User: The target is a response regulatory domain-containing protein from Chloroflexota, possibly just one domain of it: MTRTEKNKKKILLVEDEPIVGRLCTRILNAEGFEVDFVPDGRMAMRAVENTDYDLCVSDIRLPGLTGIELYERLKENKPELSLRMIFITGDTMNVNVRSFIQESGIPCLMKPFTPEKLVAAVKALLE

The starting binder is a nanobody: EVQLVESGGGVVQPGGSLRLSCVASRIKFRQHSFAWYRQTPGNQRDWLATIDVIGVEFYADSVKGRFTVSRDNAKNTVYLQMNSLRPEDTALYYCRDLRYDYWGQGTLVTVSS

Predicted starting complex, target first:
């Protein structure tokens, strides 16, 4: 075993819809990534305190702490992880969110997205 | 340190075209998103376009349909193709690395008769 024996990259997935979370986990696991799935931003902050993640995929809309608020906290507490974030969203973004995405350059995938789009975004940031 | 060098600015008549280039060095270019801004004297820099790590393009309404951002990862270069130029497009044009928030020195575009 050669390439599969390398350290697996570990992804934090923050998604409040269980079906979406399970699907994204399956897609990323199939590409050789290890995934921890949490349902909200507070659980995400606890997860990053206990584990070093290589990348974070987060829904923009989350109960409690939103995806953008999570990003802002990661900039302060886990700056390397904040440089490897991907947002996902299932609805029309309001003007402020749209402006944030357009001007920040953080990748944002609109639901429904293909497995190929998710994998491409993850690999671009990890390679 | 990130190094961004813009080029391709110049004087052009209304309706003309220019292609700006931004060559980036000292970074893993493929992991970065880039944006183009412009600035007129006495005003803040205006966002024009962004291209992210997977090539998704975003545009300000004022330039949509006339400007195209693109990237060539093999050449570590971001482009801004500007068509149908107008006198109000006269400005200093900047490239910005969005991952580390660095700016180039700018390239001047003048659109006049």
């Amino acid at each position: 075993m050669t390439r599969t024996e390398k350290n697996k990259k570990k992804i934090l997935l923050v998604e409040d819809e269980p079906i979406v979370g399970r699907l994204c986990t399956r897609i990323l696991n199939a590409e050789g990534f290890e995934v921890d799935f949490v349902p909200d931003g507070r659980m995400a902050m606890r997860a990053v305190e206990n584990t070093d993640y290589d990348l974070c995929v987060s829904d923009i809309r989350l109960p409690g702490l939103t995806g953008i608020e999570l990003y802002e906290r990661l900039k302060e507490n886990k700056p390397e992880l904040s440089l490897r974030m991907i947002f996902i969203t299932g609805d029309t973004m309001n003007v402020n969110v749209r402006s944030f995405i357009q001007e920040s350059g953080i990748p944002c995938l609109m639901k429904p997205f293909t497995p190929e789009k998710l994998v491409a975004a993850v690999k671009a940031l990890l390679e | 340190e990130v190094q961004l060098v813009e080029s391709g600015g110049g004087v052009v008549q209304p309706g003309g075209s220019l292609r700006l280039s931004c060559v980036a060095s000292r970074i893993k270019f493929r992991q970065h998103s880039f944006a183009w801004y412009r600035q007129t004297p006495g005003n803040q820099r205006d966002w024009l376009a962004t291209i992210d790590v997977i090539g998704v393009e975003f545009y300000a309404d004022s330039v949509k349909g006339r400007f195209t951002v693109s990237r060539d990862n093999a050449k570590n270069t971001v482009y801004l193709q500007m068509n149908s130029l107008r006198p109000e497009d006269t400005a200093l044009y900047y490239c910005r690395d969005l991952r580390y928030d660095y700016w180039g020195q700018g390239t001047l575009v003048t659109v006049s008769s």

Where does it sit?

Reply: It covers the target's helical residues Q102 to S104 and A121 to L125, loop residues G105 and E127, and a patch at L83 and R84. Numbering is sequential along each chain, not an antibody scheme. All structures and binding changes here come from a prediction model's assessment of the interface, not from measurement.

User: Binder residues K28 in CDR1 and G55 in CDR2 make no steady target contact. Is K28I with G55S an upgrade?

Reply: Yes, a predicted upgrade, and this mutant becomes the current lead. Neither new residue makes steady contact, so the contacts don't explain it.

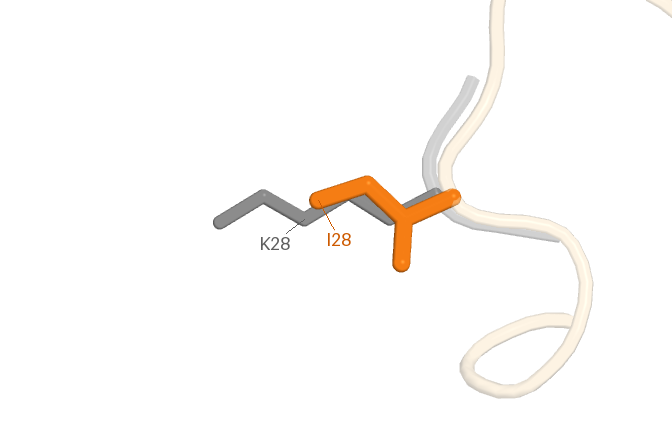
K28I has no target residue close enough to draw; close-ups show old side chains gray, new ones orange and target residues blue. Throughout, dashed lines are the polar contacts of just the one model drawn; the discussion ignores those that don't recur across predictions.

User: F58 in CDR2 rests against target Q102. Say we engineer in F58Y: gain, loss or no real change?

Reply: A predicted gain, so it joins the lead. Tyrosine keeps that contact, and its hydroxyl may suit the polar surroundings.

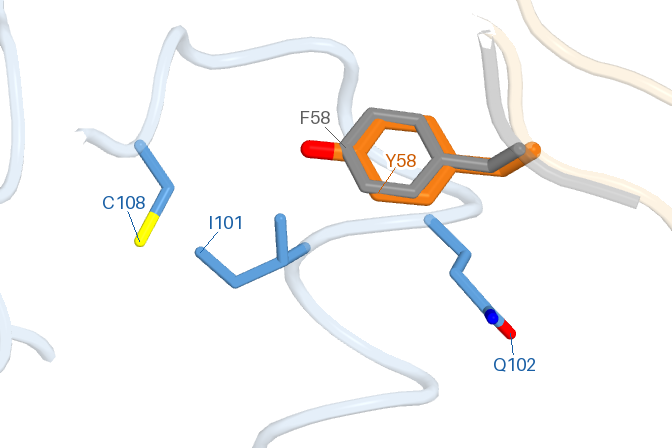
F58Y with target I101, Q102 and C108.

User: D52 in CDR2 grazes target G105 and P107, and L98 in CDR3 lies against target E103 and S104. Where does D52Y with L98D stand relative to the current lead?

Reply: Far behind in the prediction, with no reliable binding pose. Added bulk at 52 or added charge at 98 could be responsible.

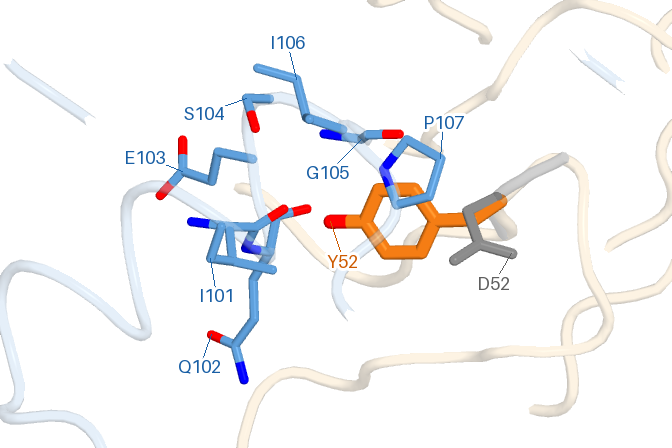
D52Y, laid onto the earlier pose, with target G105 and P107.

User: I54 in CDR2 touches target A120 and A121, and Y100 in CDR3 touches target L83. Does I54L with Y100M tighten or loosen the complex?

Reply: Neither; the modelled complex is about as tight, so the lead stays. Leucine keeps only A121 and methionine leaves L83, suggesting those lost contacts are dispensable.

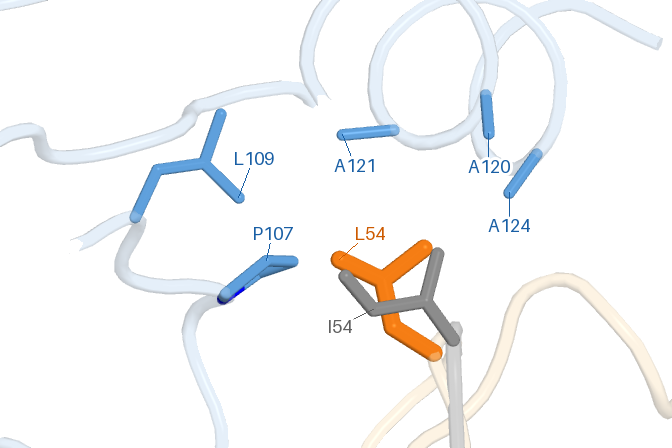
I54L with target A120, A121 and A124.

User: R30 in CDR1 hydrogen-bonds to the backbone of target E127. Is R30Y a stronger binder?

Reply: No, it's predicted to be weaker. Tyrosine keeps the bond and leans on E127, while binder Y58 gains target I101 and binder T50 stops packing against target Q102. A bulky ring may fit poorly at the target's acidic chain end.

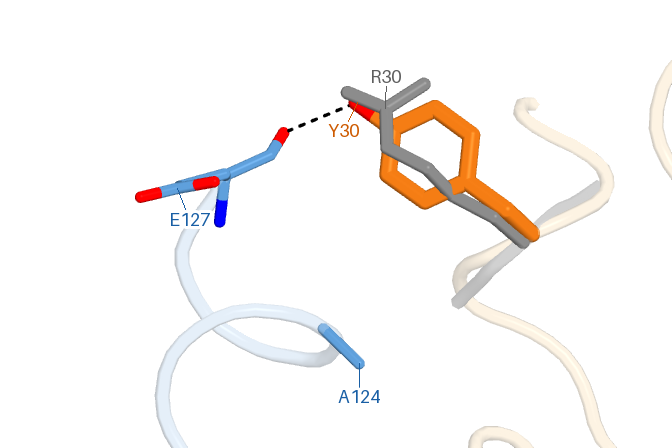
R30Y with target A124 and E127.

User: V56 and E57 in CDR2 and D101 in CDR3 have no lasting target contact. Is the combination V56T, E57T and D101G an upgrade?

Reply: Yes, a computed upgrade, and the lead takes all three. The new residues also lack steady contacts. Shedding negative charge or altering the loops might help, but no single swap can be credited.

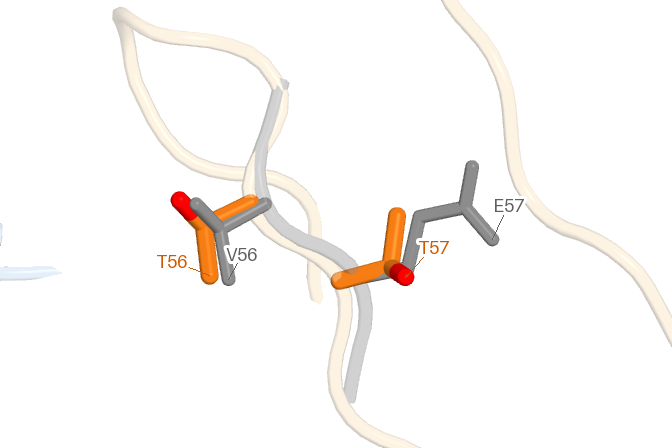
V56T and E57T, with no target residue close enough to draw.

User: R99 in CDR3 packs against target L83, close to the like-charged target R84. Does R99I bring a gain or a loss?

Reply: A predicted loss. Isoleucine keeps L83, but binder I54 loses target A120. Removing the apparent repulsion doesn't pay, perhaps because this spot prefers a long, flexible side chain with a polar tip.

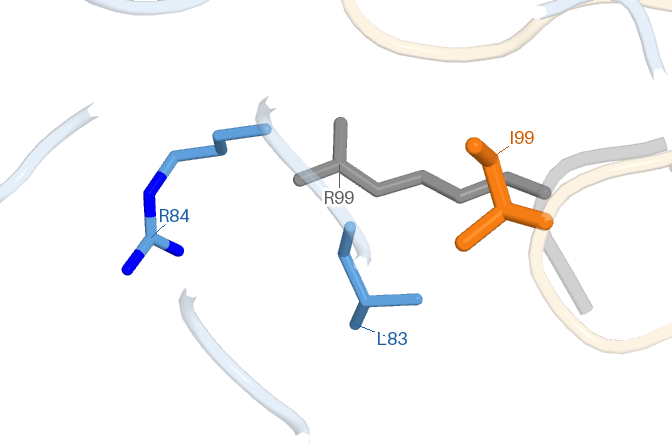
R99I with target L83 and R84.

User: L98 now rests on target S104. Where does L98D alone stand?

Reply: Far behind the lead, by prediction. Aspartate still meets S104, while binder T50 loses its packing on target Q102. A carboxylate is probably costly to shield from water here, especially near the target's acidic E103.

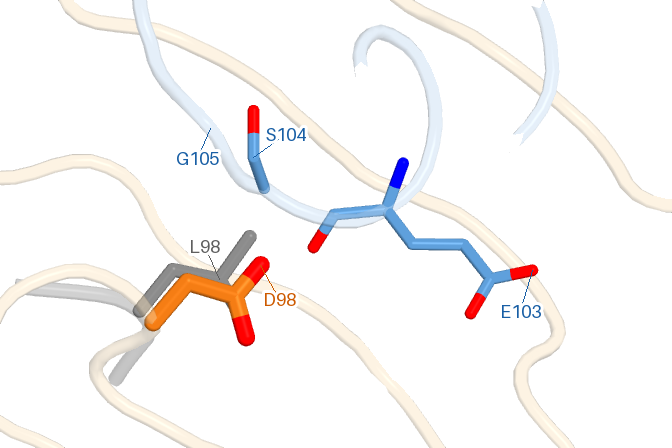
L98D with target E103, S104 and G105.

User: D52 brushes target G105, P107 and C108, and Y58 now lies against target I101 and Q102. Does D52N with Y58Q tighten or loosen things?

Reply: It loosens the modelled complex greatly. Asparagine no longer brushes C108, and glutamine loses I101. Binder T50 and I54 also lose packing on target Q102 and A120, respectively. The missing ring may matter, though either swap could contribute.

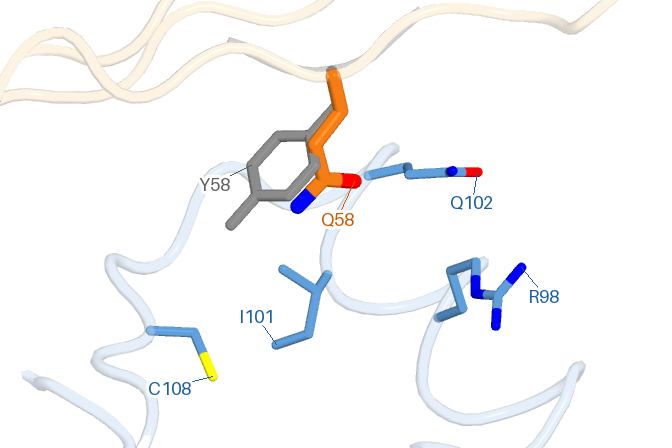
Y58Q with target I101, Q102 and C108.

User: I54 contacts target A120 and A121, Y58 target I101 and Q102, and R99 target L83. Is a mutant with I54V, Y58K and R99K stronger?

Reply: No, it's predicted to be much weaker. Valine keeps both alanines and K99 keeps L83, but K58 loses I101, and binder T50 stops packing on Q102. As the least conservative swap, Y58K is the likeliest cause.

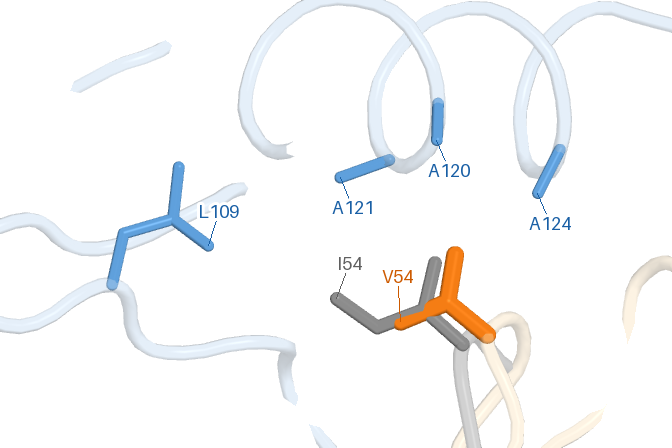
I54V with target A120, A121 and A124.

User: Starting again from I54 on the target's alanines and Y58 on its I101 and Q102, is I54F with Y58F an upgrade?

Reply: No, a large predicted downgrade. F54 trades target A120 for P107, F58 loses I101, and binder V53 loses target A124. A ring at 54 may displace the loop, and this pair also undoes the favorable F58Y.

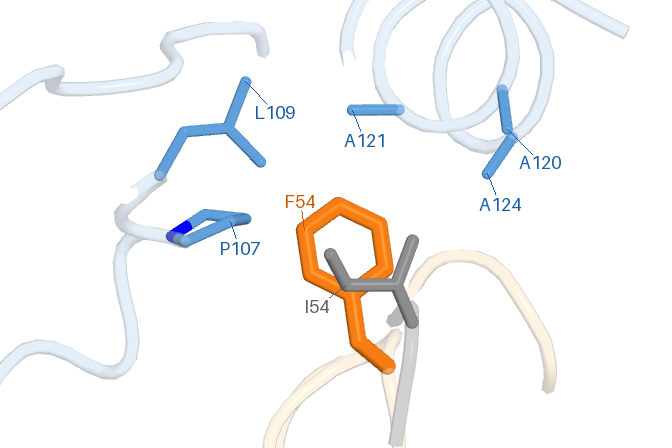
I54F with target P107, A120, A121 and A124.

User: Back at R30, which bonds to target E127's backbone, is R30S a gain or a loss?

Reply: No real change is predicted, and the lead keeps arginine. Serine also hydrogen-bonds to E127. Positive charge therefore seems unnecessary, which points toward bulk as tyrosine's problem.

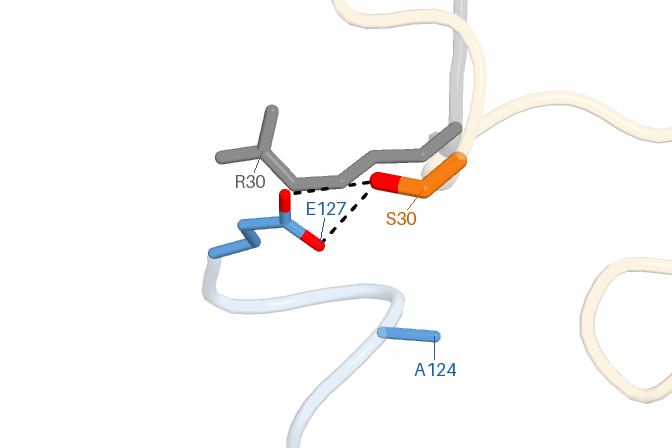
R30S with target A124 and E127.

User: T50 in CDR2 packs against target Q102 and hydrogen-bonds to its backbone, while Y100 touches target L83. Where does T50I with Y100F stand?

Reply: Far behind in the model, which finds no dependable pose. Both swaps remove a hydroxyl. Since position 100 tolerated methionine in an earlier pair, I suspect the loss of threonine's hydrogen bond.

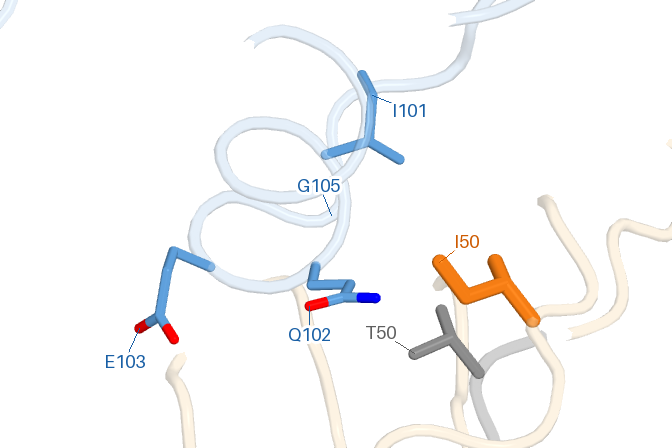
T50I with target I101, Q102, E103 and G105.

User: Y58 covers target I101 and Q102, and R99 covers target L83. Does Y58Q with R99G tighten or loosen the complex?

Reply: It loosens the modelled complex sharply. Glutamine loses I101, glycine scarcely reaches L83, and binder T50 loses its packing on Q102. A new hydrogen bond from binder Y37 to target E103 evidently can't make up for the two trimmed side chains.

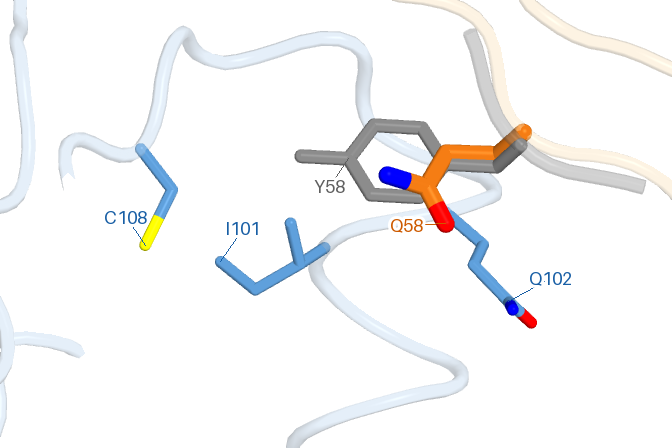
Y58Q with target I101, Q102 and C108.

User: S55 has no steady target contact. Is S55D a stronger binder?

Reply: No, it's predicted to bind about as well, so serine stays. Aspartate makes no steady contact either, and its charge probably sits in solvent.

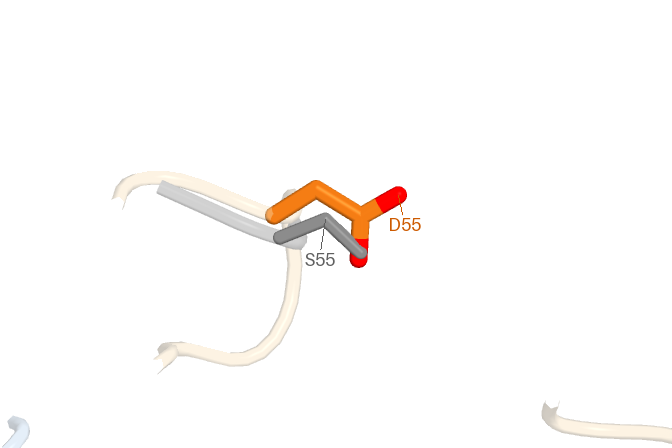
S55D, with no target residue close enough to draw.

User: D52 only skims target G105, P107 and C108. Is D52Y alone an upgrade?

Reply: No, a large predicted downgrade, with no trustworthy pose. Like L98D, it is damaging by itself. Aspartate's light contacts may conceal a space too tight for a ring.

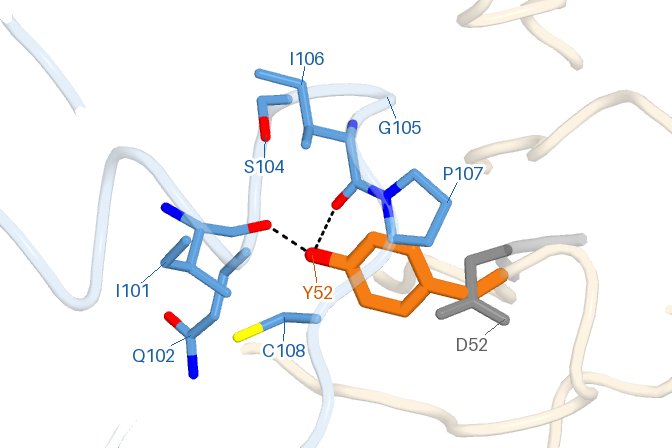
D52Y with target G105, P107 and C108.

User: I54 sits on target A120 and A121, and R99 on target L83. Is I54T with R99K a gain or a loss?

Reply: No real change in the prediction, so the lead stands. Threonine keeps only A121, and lysine keeps L83. Their apparent tolerance strengthens the case against Y58K in the earlier triple. Binder T50 loses its packing on target Q102 here too, so that loss alone is unlikely to explain the weaker mutants.

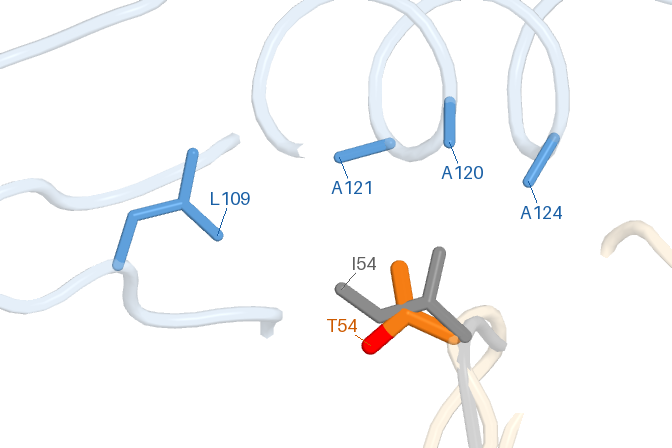
I54T with target A120, A121 and A124.

User: V53 in CDR2 nestles against target A124 and L125, beside I54 on target A120 and A121. Where does V53R with I54G stand?

Reply: Far behind, as computed, and without a credible pose. Together the swaps put a long, charged side chain on a nonpolar patch and strip away its neighbor, probably ruining the fit to this helix.

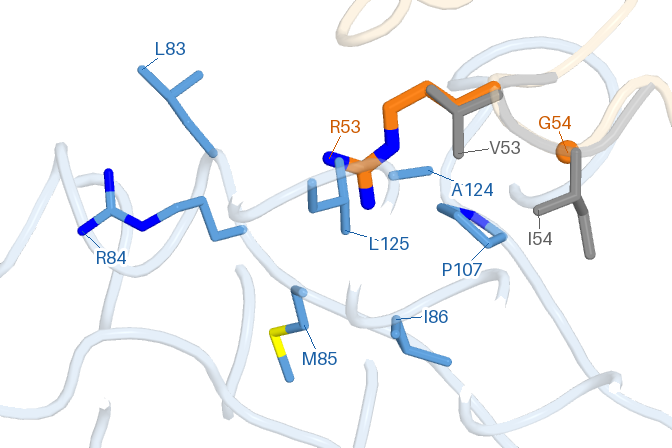
V53R and I54G, laid onto the earlier pose, with target P107, A124 and L125.

User: R99 lies against target L83, near target R84. Does R99F tighten or loosen the complex?

Reply: It loosens the modelled complex a great deal. Phenylalanine touches both residues, but binder Y100 loses L83 and binder I54 loses target A120. A rigid ring may shift the binder where arginine or lysine can bend.

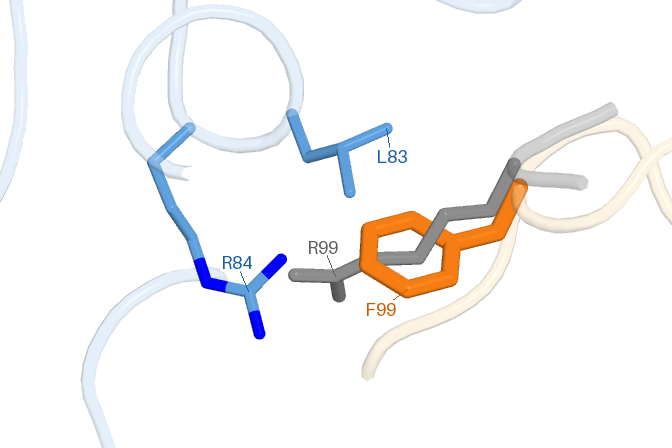
R99F with target L83 and R84.

User: Which design is best overall?

Reply: The current lead, carrying K28I, G55S, V56T, E57T, F58Y and D101G. It has a confidently modelled interface and is predicted to bind far better than the start: EVQLVESGGGVVQPGGSLRLSCVASRIIFRQHSFAWYRQTPGNQRDWLATIDVISTTYYADSVKGRFTVSRDNAKNTVYLQMNSLRPEDTALYYCRDLRYGYWGQGTLVTVSS

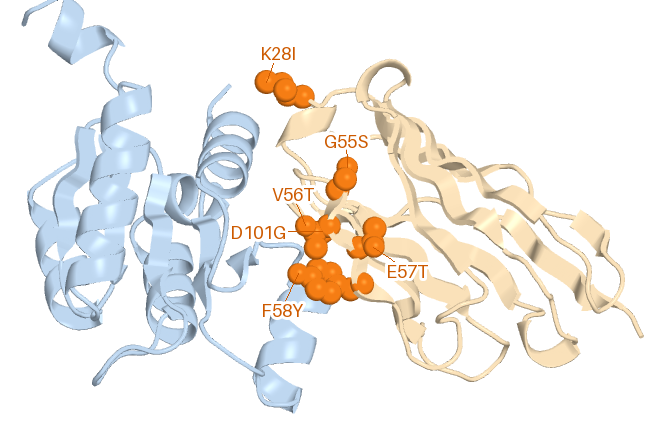
The final complex, with the target pale blue, the binder pale orange and the changed side chains as orange spheres.

User: What does this target want from a binder?

Reply: The predictions favor hydrogen bonds from binder R30 and Q31 to the backbone of target E127, from S33 to that of target G105, and from T50 to that of target Q102. Packing comes from binder W47 on target Q102 and E103, Y58 on target I101 and Q102, L98 on target S104, and V53 and I54 on the target's helix from A120 to L125. Binder R99 and Y100 cover target L83.

On the binder, they favor tyrosine at 58, leucine at 98, compact aspartate at 52, and arginine or perhaps lysine at 99. Evidence from combined swaps also suggests keeping threonine at 50, a small nonpolar residue at 53 and a medium-sized one at 54. Positions 55 and 100 look more forgiving, and 30 accepts serine. Avoid rings at 30, 52, 99 and probably 54, isoleucine at 99, and negative charge at 98.